# Substitutions in a nanobody directed against a bacterial plasmid stabilization protein

Target, a bacterial plasmid stabilization protein: MTIKPVIQRDQAVRDVEHAIDYYLDEGAAQAASDLIDALQAAYRLIGQHPGIGSPRYGYELDIPGLRGRALGHFSYPVLYLERADHIDVLRVLHQRRDLPELLRNLDQD

Starting nanobody (VHH): QLQLVESGGGLVQAGGSMRLSCAASRNFIRLESGWHRQAPGKQRELVAKIKDGGTDEADSVKGRFTISRDNTKNTVYLQMNSLKVEDTAVYYCAAKAGIIDRTYWGQGTQVTVSS

Modelled complex:
């Protein structure tokens, strides 16, 4: 099967930076390292199987094609769209703090 | 966002030593950091890199240059010894966290080795 490269949008890069910074600022360096591992594993799976993420995020936020993949016990789903030749990672957001508001803002651009 | 600032460059006589510094605005764990250089008319080339698990220096500088890191200052160093005129270049600090699809670059610092 074709493996699609996973490409992060600029804002997703910033989201990941902020999530890592959050744990480092809390003195939780191991959690920051575990988050990085979980992201790497999720990106690999999504590239291999783009349909593995839940479509509920697309339905709930009215963004056609949007899927989300959980990061184990972390509350940071990877939100992505499948494109013709790559996976387009839009956001990696904290599920309770930021997700509904920030996704509405992306959709309005 | 991660920003990198190089310092320590300047003029030095051949055979001399110089230490470059690259200060990062944030401590990103598991960073792979490195130094690159670009001489006039040449392509940018990797000089040395450091990550968890060790360091690696380019063959052209092995034994003369040593990369090191001080995590308490979010700073990576390049110790340059036995400098040669061919080491003259603009030296750039670079950093990449493996999960982040971006290489971060500094502005560069000039190193000039006079004969």
């Amino acid at each position: 099967m074709t493996i699609k490269p996973v490409i992060q949008r600029d804002q997703a890069v910033r989201d990941v930076e902020h999530a890592i910074d959050y744990y480092l600022d809390e003195g939780a360096a191991q959690a920051a390292s575990d988050l990085i591992d979980a992201l790497q594993a999720a990106y690999r799976l999504i590239g291999q199987h783009p349909g593995i993420g839940s479509p509920r995020y697309g339905y709930e936020l009215d963004i056609p094609g949007l899927r989300g993949r959980a990061l184990g016990h972390f509350s940071y789903p990877v939100l992505y769209l499948e494109r013709a030749d790559h996976i387009d990672v839009l956001r990696v957001l904290h599920q309770r703090r930021d997700l509904p508001e920030l996704l509405r803002n992306l959709d309005q651009d | 966002q991660l920003q990198l600032v190089e310092s320590g460059g300047g003029l030095v006589q051949a055979g001399g030593s110089m230490r470059l510094s690259c200060a990062a605005s944030r401590n990103f764990i598991r960073l792979e950091s490195g130094w690159h250089r670009q001489a006039p008319g040449k392509q940018r080339e990797l000089v040395a890199k450091i990550k968890d698990g060790g360091t690696d220096e380019a063959d052209s500088v092995k034994g003369r240059f040593t990369i090191s890191r001080d995590n308490t200052k979010n700073t990576v160093y390049l110790q340059m010894n036995s400098l040669k005129v061919e080491d003259t270049a603009v030296y750039y600090c670079a950093a990449k966290a493996g999960i982040i699809d971006r290489t971060y670059w500094g502005q560069g610092t000039q190193v000039t080795v006079s004969s």

The site is mostly helical. It combines an acidic stretch (target Glu17, Asp21 and Asp25), a hydrophobic surface (including target Val13, Val16, Ile20, Leu24, Ile36, Leu39 and Tyr43) and a strand bearing target Gln8. The starting nanobody meets it mainly through Arg26 and Arg30 in the CDR1 loop and Ile99, Ile100 and Tyr104 in CDR3.

All structures and binding effects are computed, not measured, and may be mistaken. Numbering is sequential along each chain, and residues belong to the nanobody unless marked as the target's. Each design is compared with the parent sequence, the best one found up to that point.

## Design 1

Phe28 to Asn with Ile100 to His is computed to be unfavorable. In the parent sequence, Phe28 only grazes target Asp21, while Ile100 rests against target Val16 and Glu17. The variant cannot be placed reliably, so a poor match between polar histidine and this partly hydrophobic patch is only an inference.

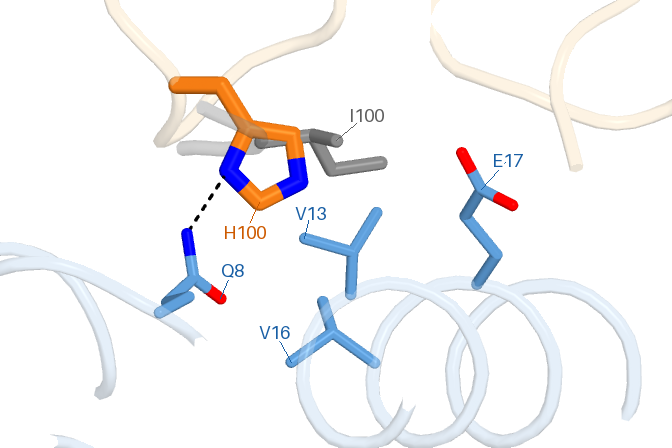
Ile100 to His near target Gln8, Val13, Val16 and Glu17, with the old side chain gray, the new one orange and target residues blue. Each close-up shows one of several predicted models, with close polar atoms joined by dashes; the text follows the consensus of the predictions, so the two can differ.

## Design 2

Arg26 to Lys with Tyr104 to Asn is expected to reduce affinity. Arg26 forms salt bridges with target Asp21 and Asp25, and Tyr104 lies against and hydrogen-bonds to target Glu17. No dependable complex emerges. Lysine keeps the charge without arginine's broad guanidinium group, and asparagine lacks tyrosine's reach, so either could be responsible.

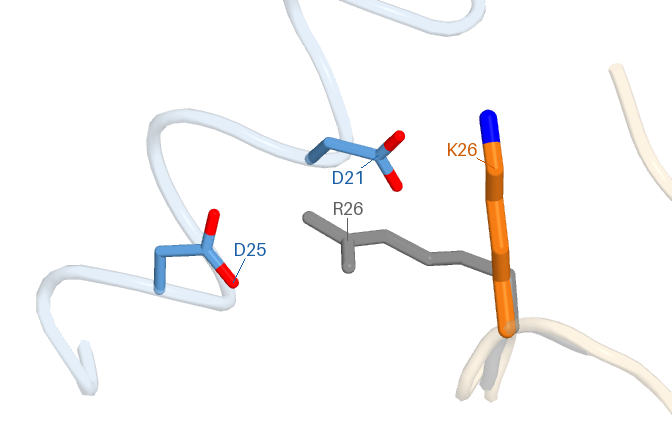
Arg26 to Lys near target Asp21 and Asp25, with the variant overlaid on the earlier pose.

## Design 3

Combining Phe28 to Arg with Ile99 to Leu is computed to be unfavorable. Phe28 is peripheral, whereas Ile99 sits among target Ile36, Leu39, Gln40 and Tyr43, its backbone hydrogen-bonded to target Gln8. Leucine branches farther from the backbone and may fit less well, but the variant's placement is too uncertain to show this.

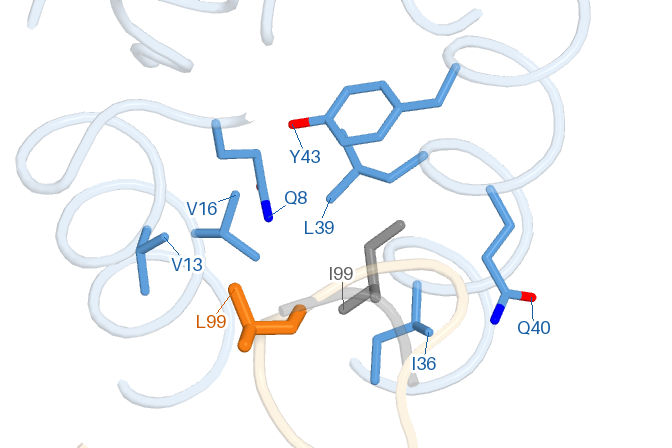
Ile99 to Leu near target Gln8, Ile36, Leu39, Gln40 and Tyr43.

## Design 4

Asn27 to Arg with Leu31 to Tyr, both in CDR1, is expected to enhance affinity. Asn27 scarcely reaches target Leu24, while arginine lies along it and forms a salt bridge with target Asp25. Position 31 makes no stable contact before or after. Added positive charge beside the acidic stretch is a plausible explanation, though it is not tested alone. Both substitutions enter the parent sequence.

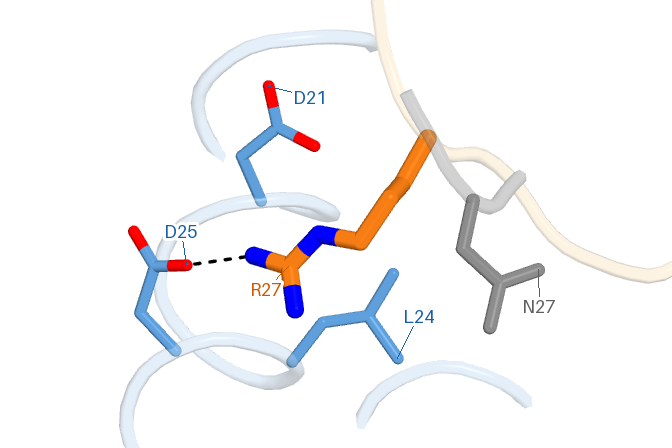
Asn27 to Arg near target Asp21, Leu24 and Asp25.

## Design 5

Arg30 to Phe with Ala97 to Leu is computed to be strongly unfavorable. Arg30 hydrogen-bonds to target Ser33, touches target Ile36 and pairs with target Asp37, while Ala97 in CDR3 has no persistent contact. Phenylalanine cannot make those polar bonds, but without a reliable model of the variant the cause remains open.

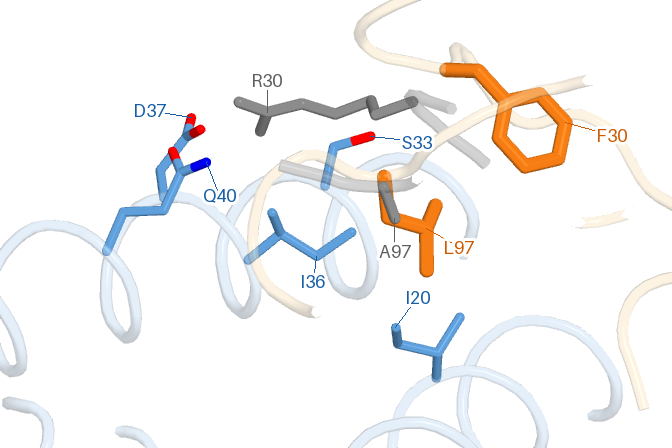
Arg30 to Phe and Ala97 to Leu near target Ile20, Ser33, Ile36 and Asp37.

## Design 6

Ile99 to Val with Ile100 to Leu is expected to leave affinity about unchanged. Val99 keeps the same side-chain neighbors and shows the backbone hydrogen bond to target Gln8. Position 100 trades contact with target Val13 for target Val16. These conservative exchanges appear tolerated but are not carried forward.

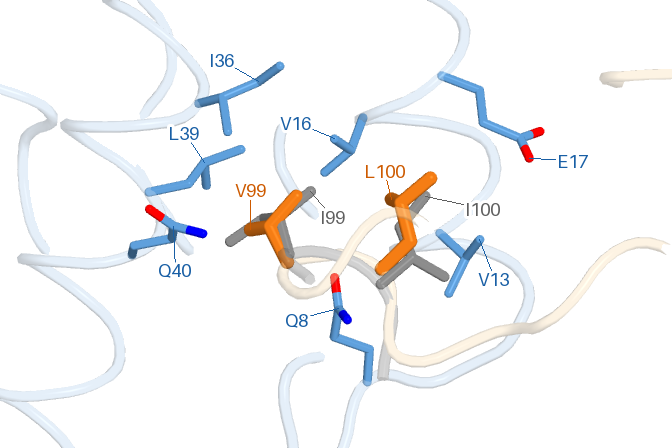
Ile99 to Val and Ile100 to Leu near target Gln8, Val13, Val16, Ile36 and Leu39.

## Design 7

Arg26 to Tyr with Ile29 to Met is expected to reduce affinity greatly. Arg26 engages target Glu17 and Asp21, and Ile29 in CDR1 rests on target Leu24, Ala32 and Ser33. The variant has no well-defined binding mode. Loss of the positive charge may contribute, as may the longer, more flexible methionine.

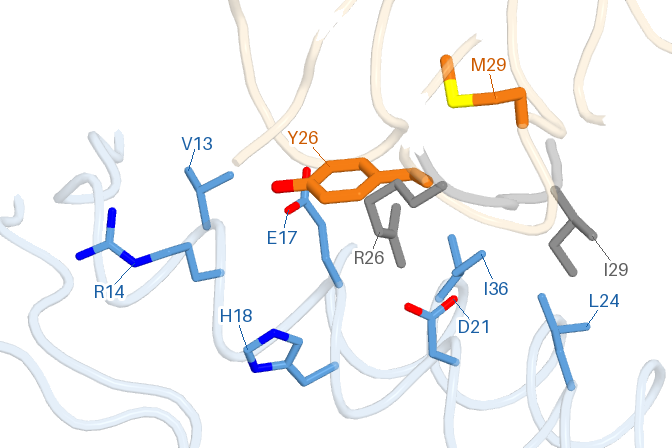
Arg26 to Tyr and Ile29 to Met, overlaid on the earlier pose near target Glu17, Asp21, Leu24 and Ile36.

## Design 8

The pair Arg30 to His and Ile100 to Gln is computed to be unfavorable. His30 touches target Ile20 and Ile36 but gives up the bonds to target Ser33 and Asp37, and Gln100 leaves target Val13. Both new residues, and Tyr31, hydrogen-bond to target Glu17. These bonds apparently fail to offset the losses, which extend to Ile29 on target Ala32 and Ser33 and Ile99 on target Tyr43.

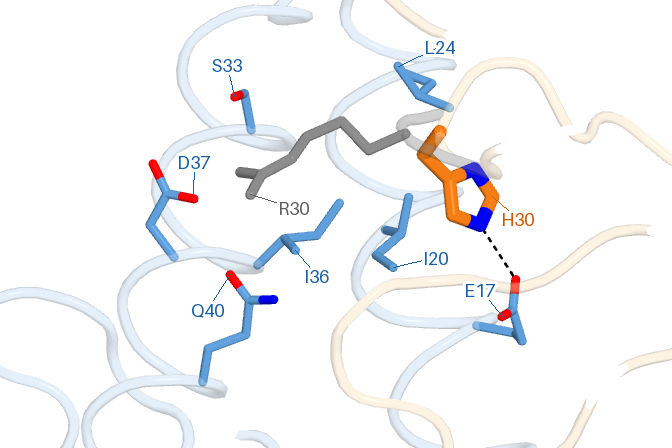
Arg30 to His near target Glu17, Ile20, Ser33, Ile36 and Asp37.

## Design 9

Ala97 to Leu with Ile100 to Leu is computed to be favorable. Leu97 reaches target Ile36, which alanine does not, while Ile99 relinquishes that contact. Leu100 adds target Val16 to the existing contact with target Val13. Together they probably cover the hydrophobic surface more fully, and both are retained.

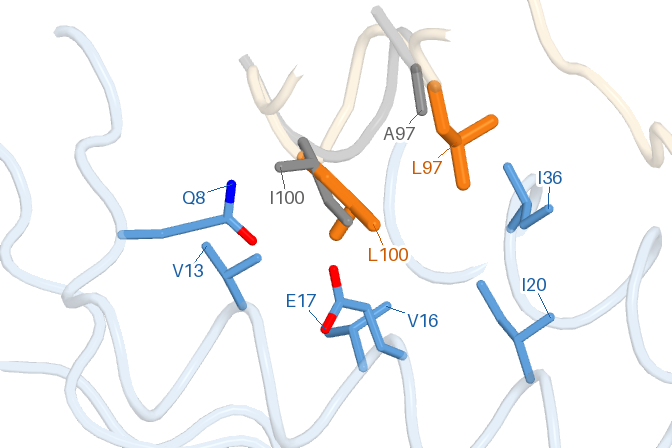
Ala97 to Leu and Ile100 to Leu near target Val13, Val16, Ile20 and Ile36.

## Design 10

Gly54 to Ser with Ile99 to Val is expected to enhance affinity. Position 54, in CDR2, makes no stable target contact in either form, and Val99 preserves the contacts of isoleucine, so the local contacts do not explain the gain. A subtle resettling of the loops might: Ile29 reaches target Ile36, Arg27 hydrogen-bonds to the backbone of target Leu24, and the Leu100 backbone bonds to target Gln8. This design becomes the parent sequence.

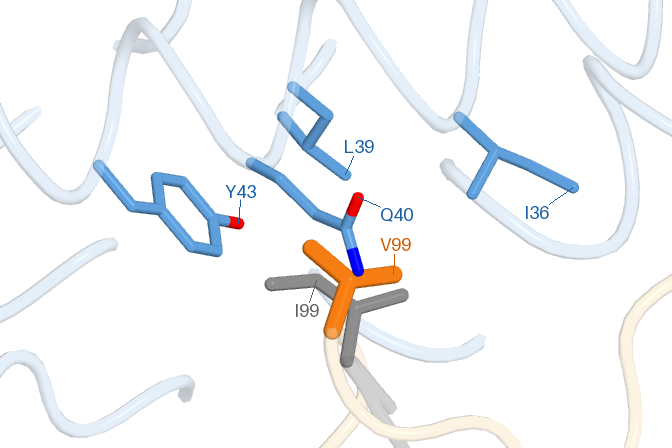
Ile99 to Val near target Ile36, Leu39, Gln40 and Tyr43.

## Design 11

Arg30 to Phe with Asp101 to Gly is computed to be highly unfavorable. The nanobody shifts, and Phe30 merely brushes target Gln40 in place of arginine's contacts with target Ser33, Ile36 and Asp37. Ile29 leaves target Ala32 and Ser33, although Arg26 gains a salt bridge to target Glu17. Asp101 hardly meets target Gln8 and glycine has no lasting contact, so any effect there may come from loosening CDR3.

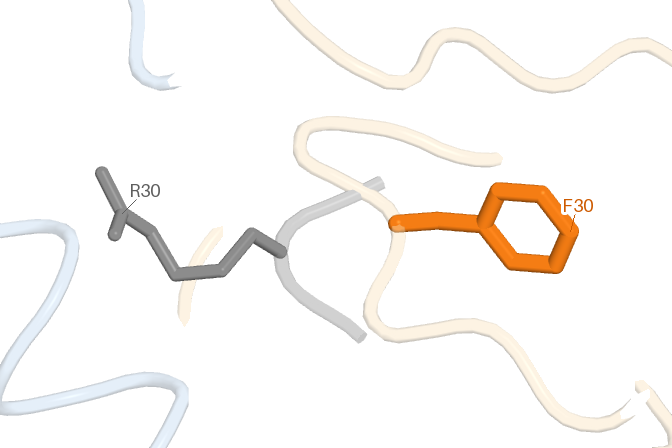
Arg30 to Phe, with the earlier nanobody overlaid on the new pose and no target residue near enough to draw.

## Design 12

Ile29 to Leu with Val99 to Leu is expected to reduce affinity. Position 29 loses target Ile36 as position 99 gains it. Leu100 picks up target Glu17, but both Leu100 and Arg102 lose their hydrogen bonds to target Gln8. Leucine at 99 may disturb how CDR3 sits against the strand, which would also fit design 3.

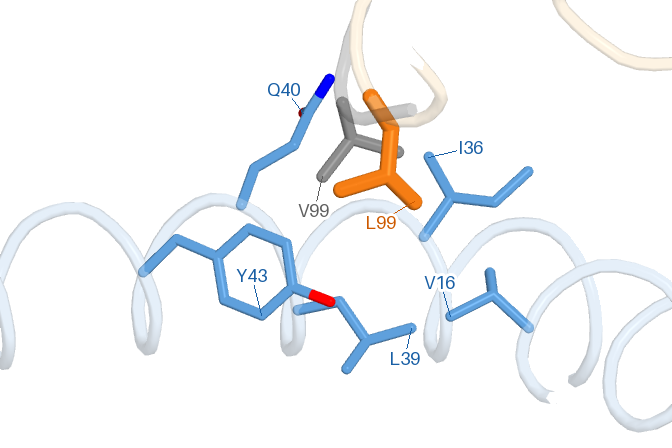
Val99 to Leu near target Val16, Ile36, Leu39, Gln40 and Tyr43.

## Design 13

Arg30 to Leu with Leu100 to Phe is computed to be roughly neutral. Leu30 exchanges arginine's polar bonds for packing against target Ile20, Ala32 and Ser33, the last two vacated by Ile29. Phe100 keeps target Val13 and Val16 and adds target Glu17, but loses the backbone bond to target Gln8. Hydrophobic contact may thus compensate for the salt bridge at position 30. The parent sequence is unchanged.

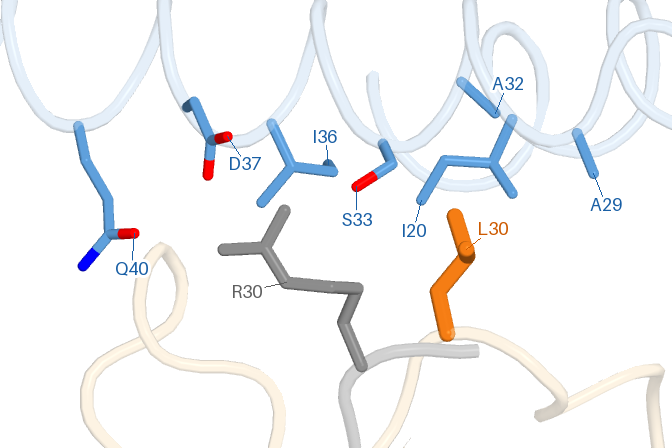
Arg30 to Leu near target Ile20, Ala32, Ser33 and Asp37.

## Design 14

Introducing Arg26 to Glu and Arg30 to Tyr is expected to reduce affinity. Tyr30 spreads across target Ile20, Leu24, Ala32, Ser33 and Ile36 and hydrogen-bonds to the backbone of target Ala29. Glu26, however, puts a negative charge beside target Asp21, where arginine forms a salt bridge. Repulsion may outweigh any benefit from the ring.

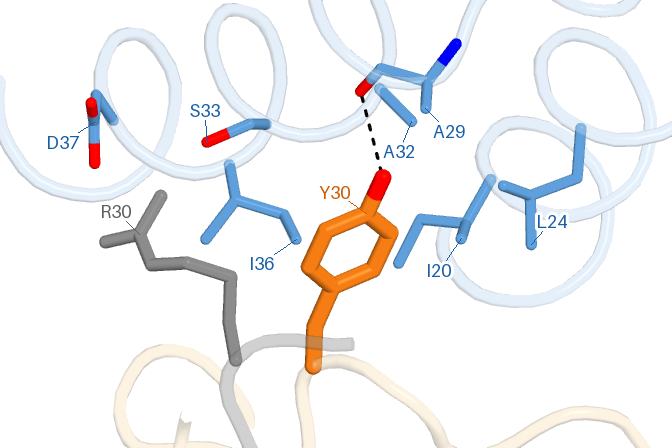
Arg30 to Tyr near target Ile20, Leu24, Ala29, Ala32, Ser33 and Ile36.

## Design 15

Arg27 to Leu with Val99 to Tyr is computed to be strongly unfavorable. Leu27 loses target Leu24 and Asp25. Tyr99 keeps its backbone bond to target Gln8 and hydrogen-bonds to target Gln40, but leaves target Leu39 and Tyr43. The nanobody reorients, bringing Phe28 onto the hydrophobic surface as Ile29 comes off it. Tyrosine may be too large for the space valine occupies.

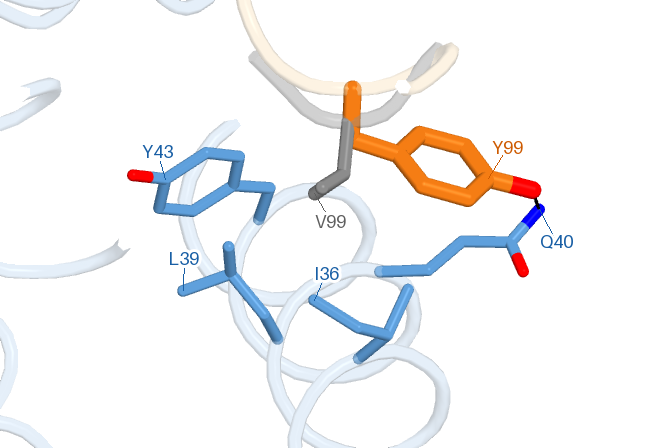
Val99 to Tyr near target Ile36, Leu39, Gln40 and Tyr43.

## Design 16

Arg26 to Asn with Val99 to Tyr is expected to reduce affinity sharply. The substitutions remove the charge that pairs with target Asp21 and enlarge the side chain facing target Leu39, Gln40 and Tyr43. Both are plausible liabilities, but no trustworthy pose is available to distinguish them.

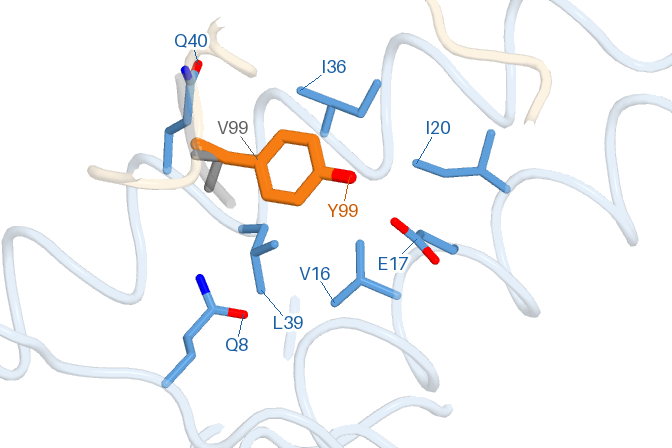
Val99 to Tyr near target Gln8, Val16, Ile36, Leu39 and Gln40.

## Design 17

Reverting Arg27 to Asn and Val99 to Ile is expected to have little effect on affinity. Asn27 still touches target Leu24 but loses the salt bridge to target Asp25, and Ile29 loses its packing. Ile99 adds target Val16 and Leu100 adds target Glu17, perhaps in compensation. The charge at 27 appears dispensable here, though the parent sequence keeps Arg27 and Val99.

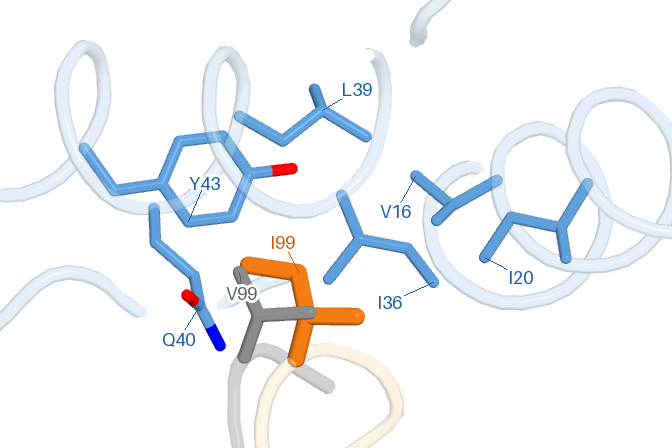
Val99 to Ile near target Val16, Leu39, Gln40 and Tyr43.

## Design 18

Phe28 to Ile with Arg30 to Phe is computed to be favorable. Phe30 forgoes the bonds to target Ser33 and Asp37 and covers target Ile20, Leu24, Ala32, Ser33 and Ile36, partly replacing Ile29. Gln1 gains contact with target Arg14, and Arg26 with target Glu17. Position 28 has no stable contact in either form, though it could influence loop shape. The contrast with designs 5 and 11 suggests that the value of Phe30 depends on the surrounding sequence. Both substitutions are kept.

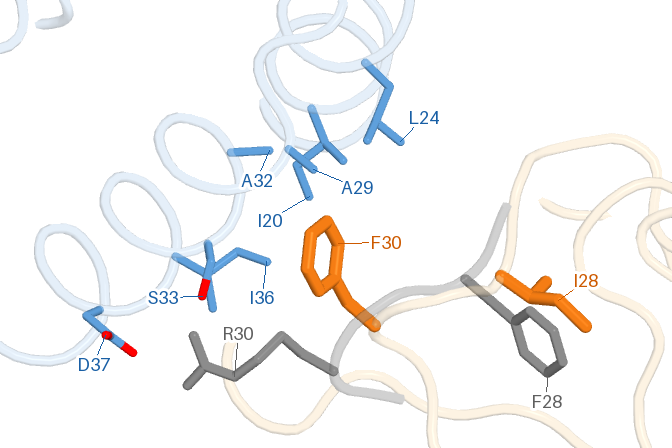
Arg30 to Phe and Phe28 to Ile near target Ile20, Leu24, Ala32, Ser33 and Ile36.

## Resulting sequence and preferences of the site

Design 18 is the best overall, carrying Arg27, Ile28, Phe30, Tyr31, Ser54, Leu97, Val99 and Leu100. It is computed to be far more favorable than the starting nanobody, with moderate confidence in the modelled interface.

Final nanobody: QLQLVESGGGLVQAGGSMRLSCAASRRIIFYESGWHRQAPGKQRELVAKIKDGSTDEADSVKGRFTISRDNTKNTVYLQMNSLKVEDTAVYYCAAKLGVLDRTYWGQGTQVTVSS

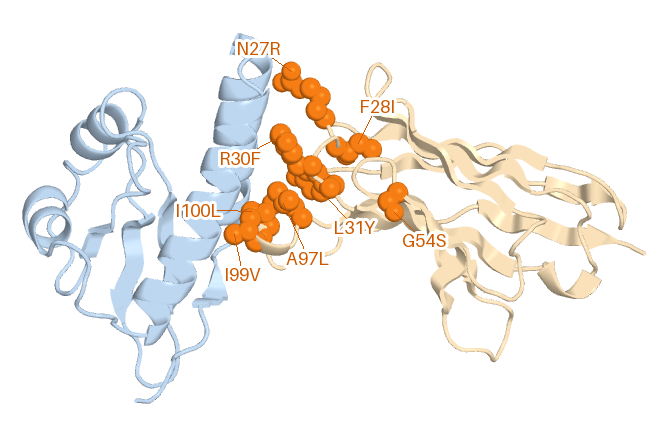
The final complex, with the target pale blue, the nanobody pale orange and side chains that differ from the start as orange spheres.

Because substitutions come in pairs, preferences at single positions are inferred. Along the target's acidic stretch, the predictions favor arginine at 26, facing target Asp21, and less strictly at 27, with Tyr104 hydrogen-bonding to target Glu17. Over the hydrophobic surface they favor phenylalanine at 30 in a suitable sequence context, leucine at 97 against target Ile36, and a nonpolar residue such as leucine at 100 against target Val13 and Val16. At 99 they favor β-branched valine or isoleucine beside target Leu39 and Tyr43, with the CDR3 hydrogen bonds to target Gln8 intact.

The predictions disfavor designs that replace Arg26 or Ile29, place leucine or tyrosine at 99, or put a polar side chain at 100.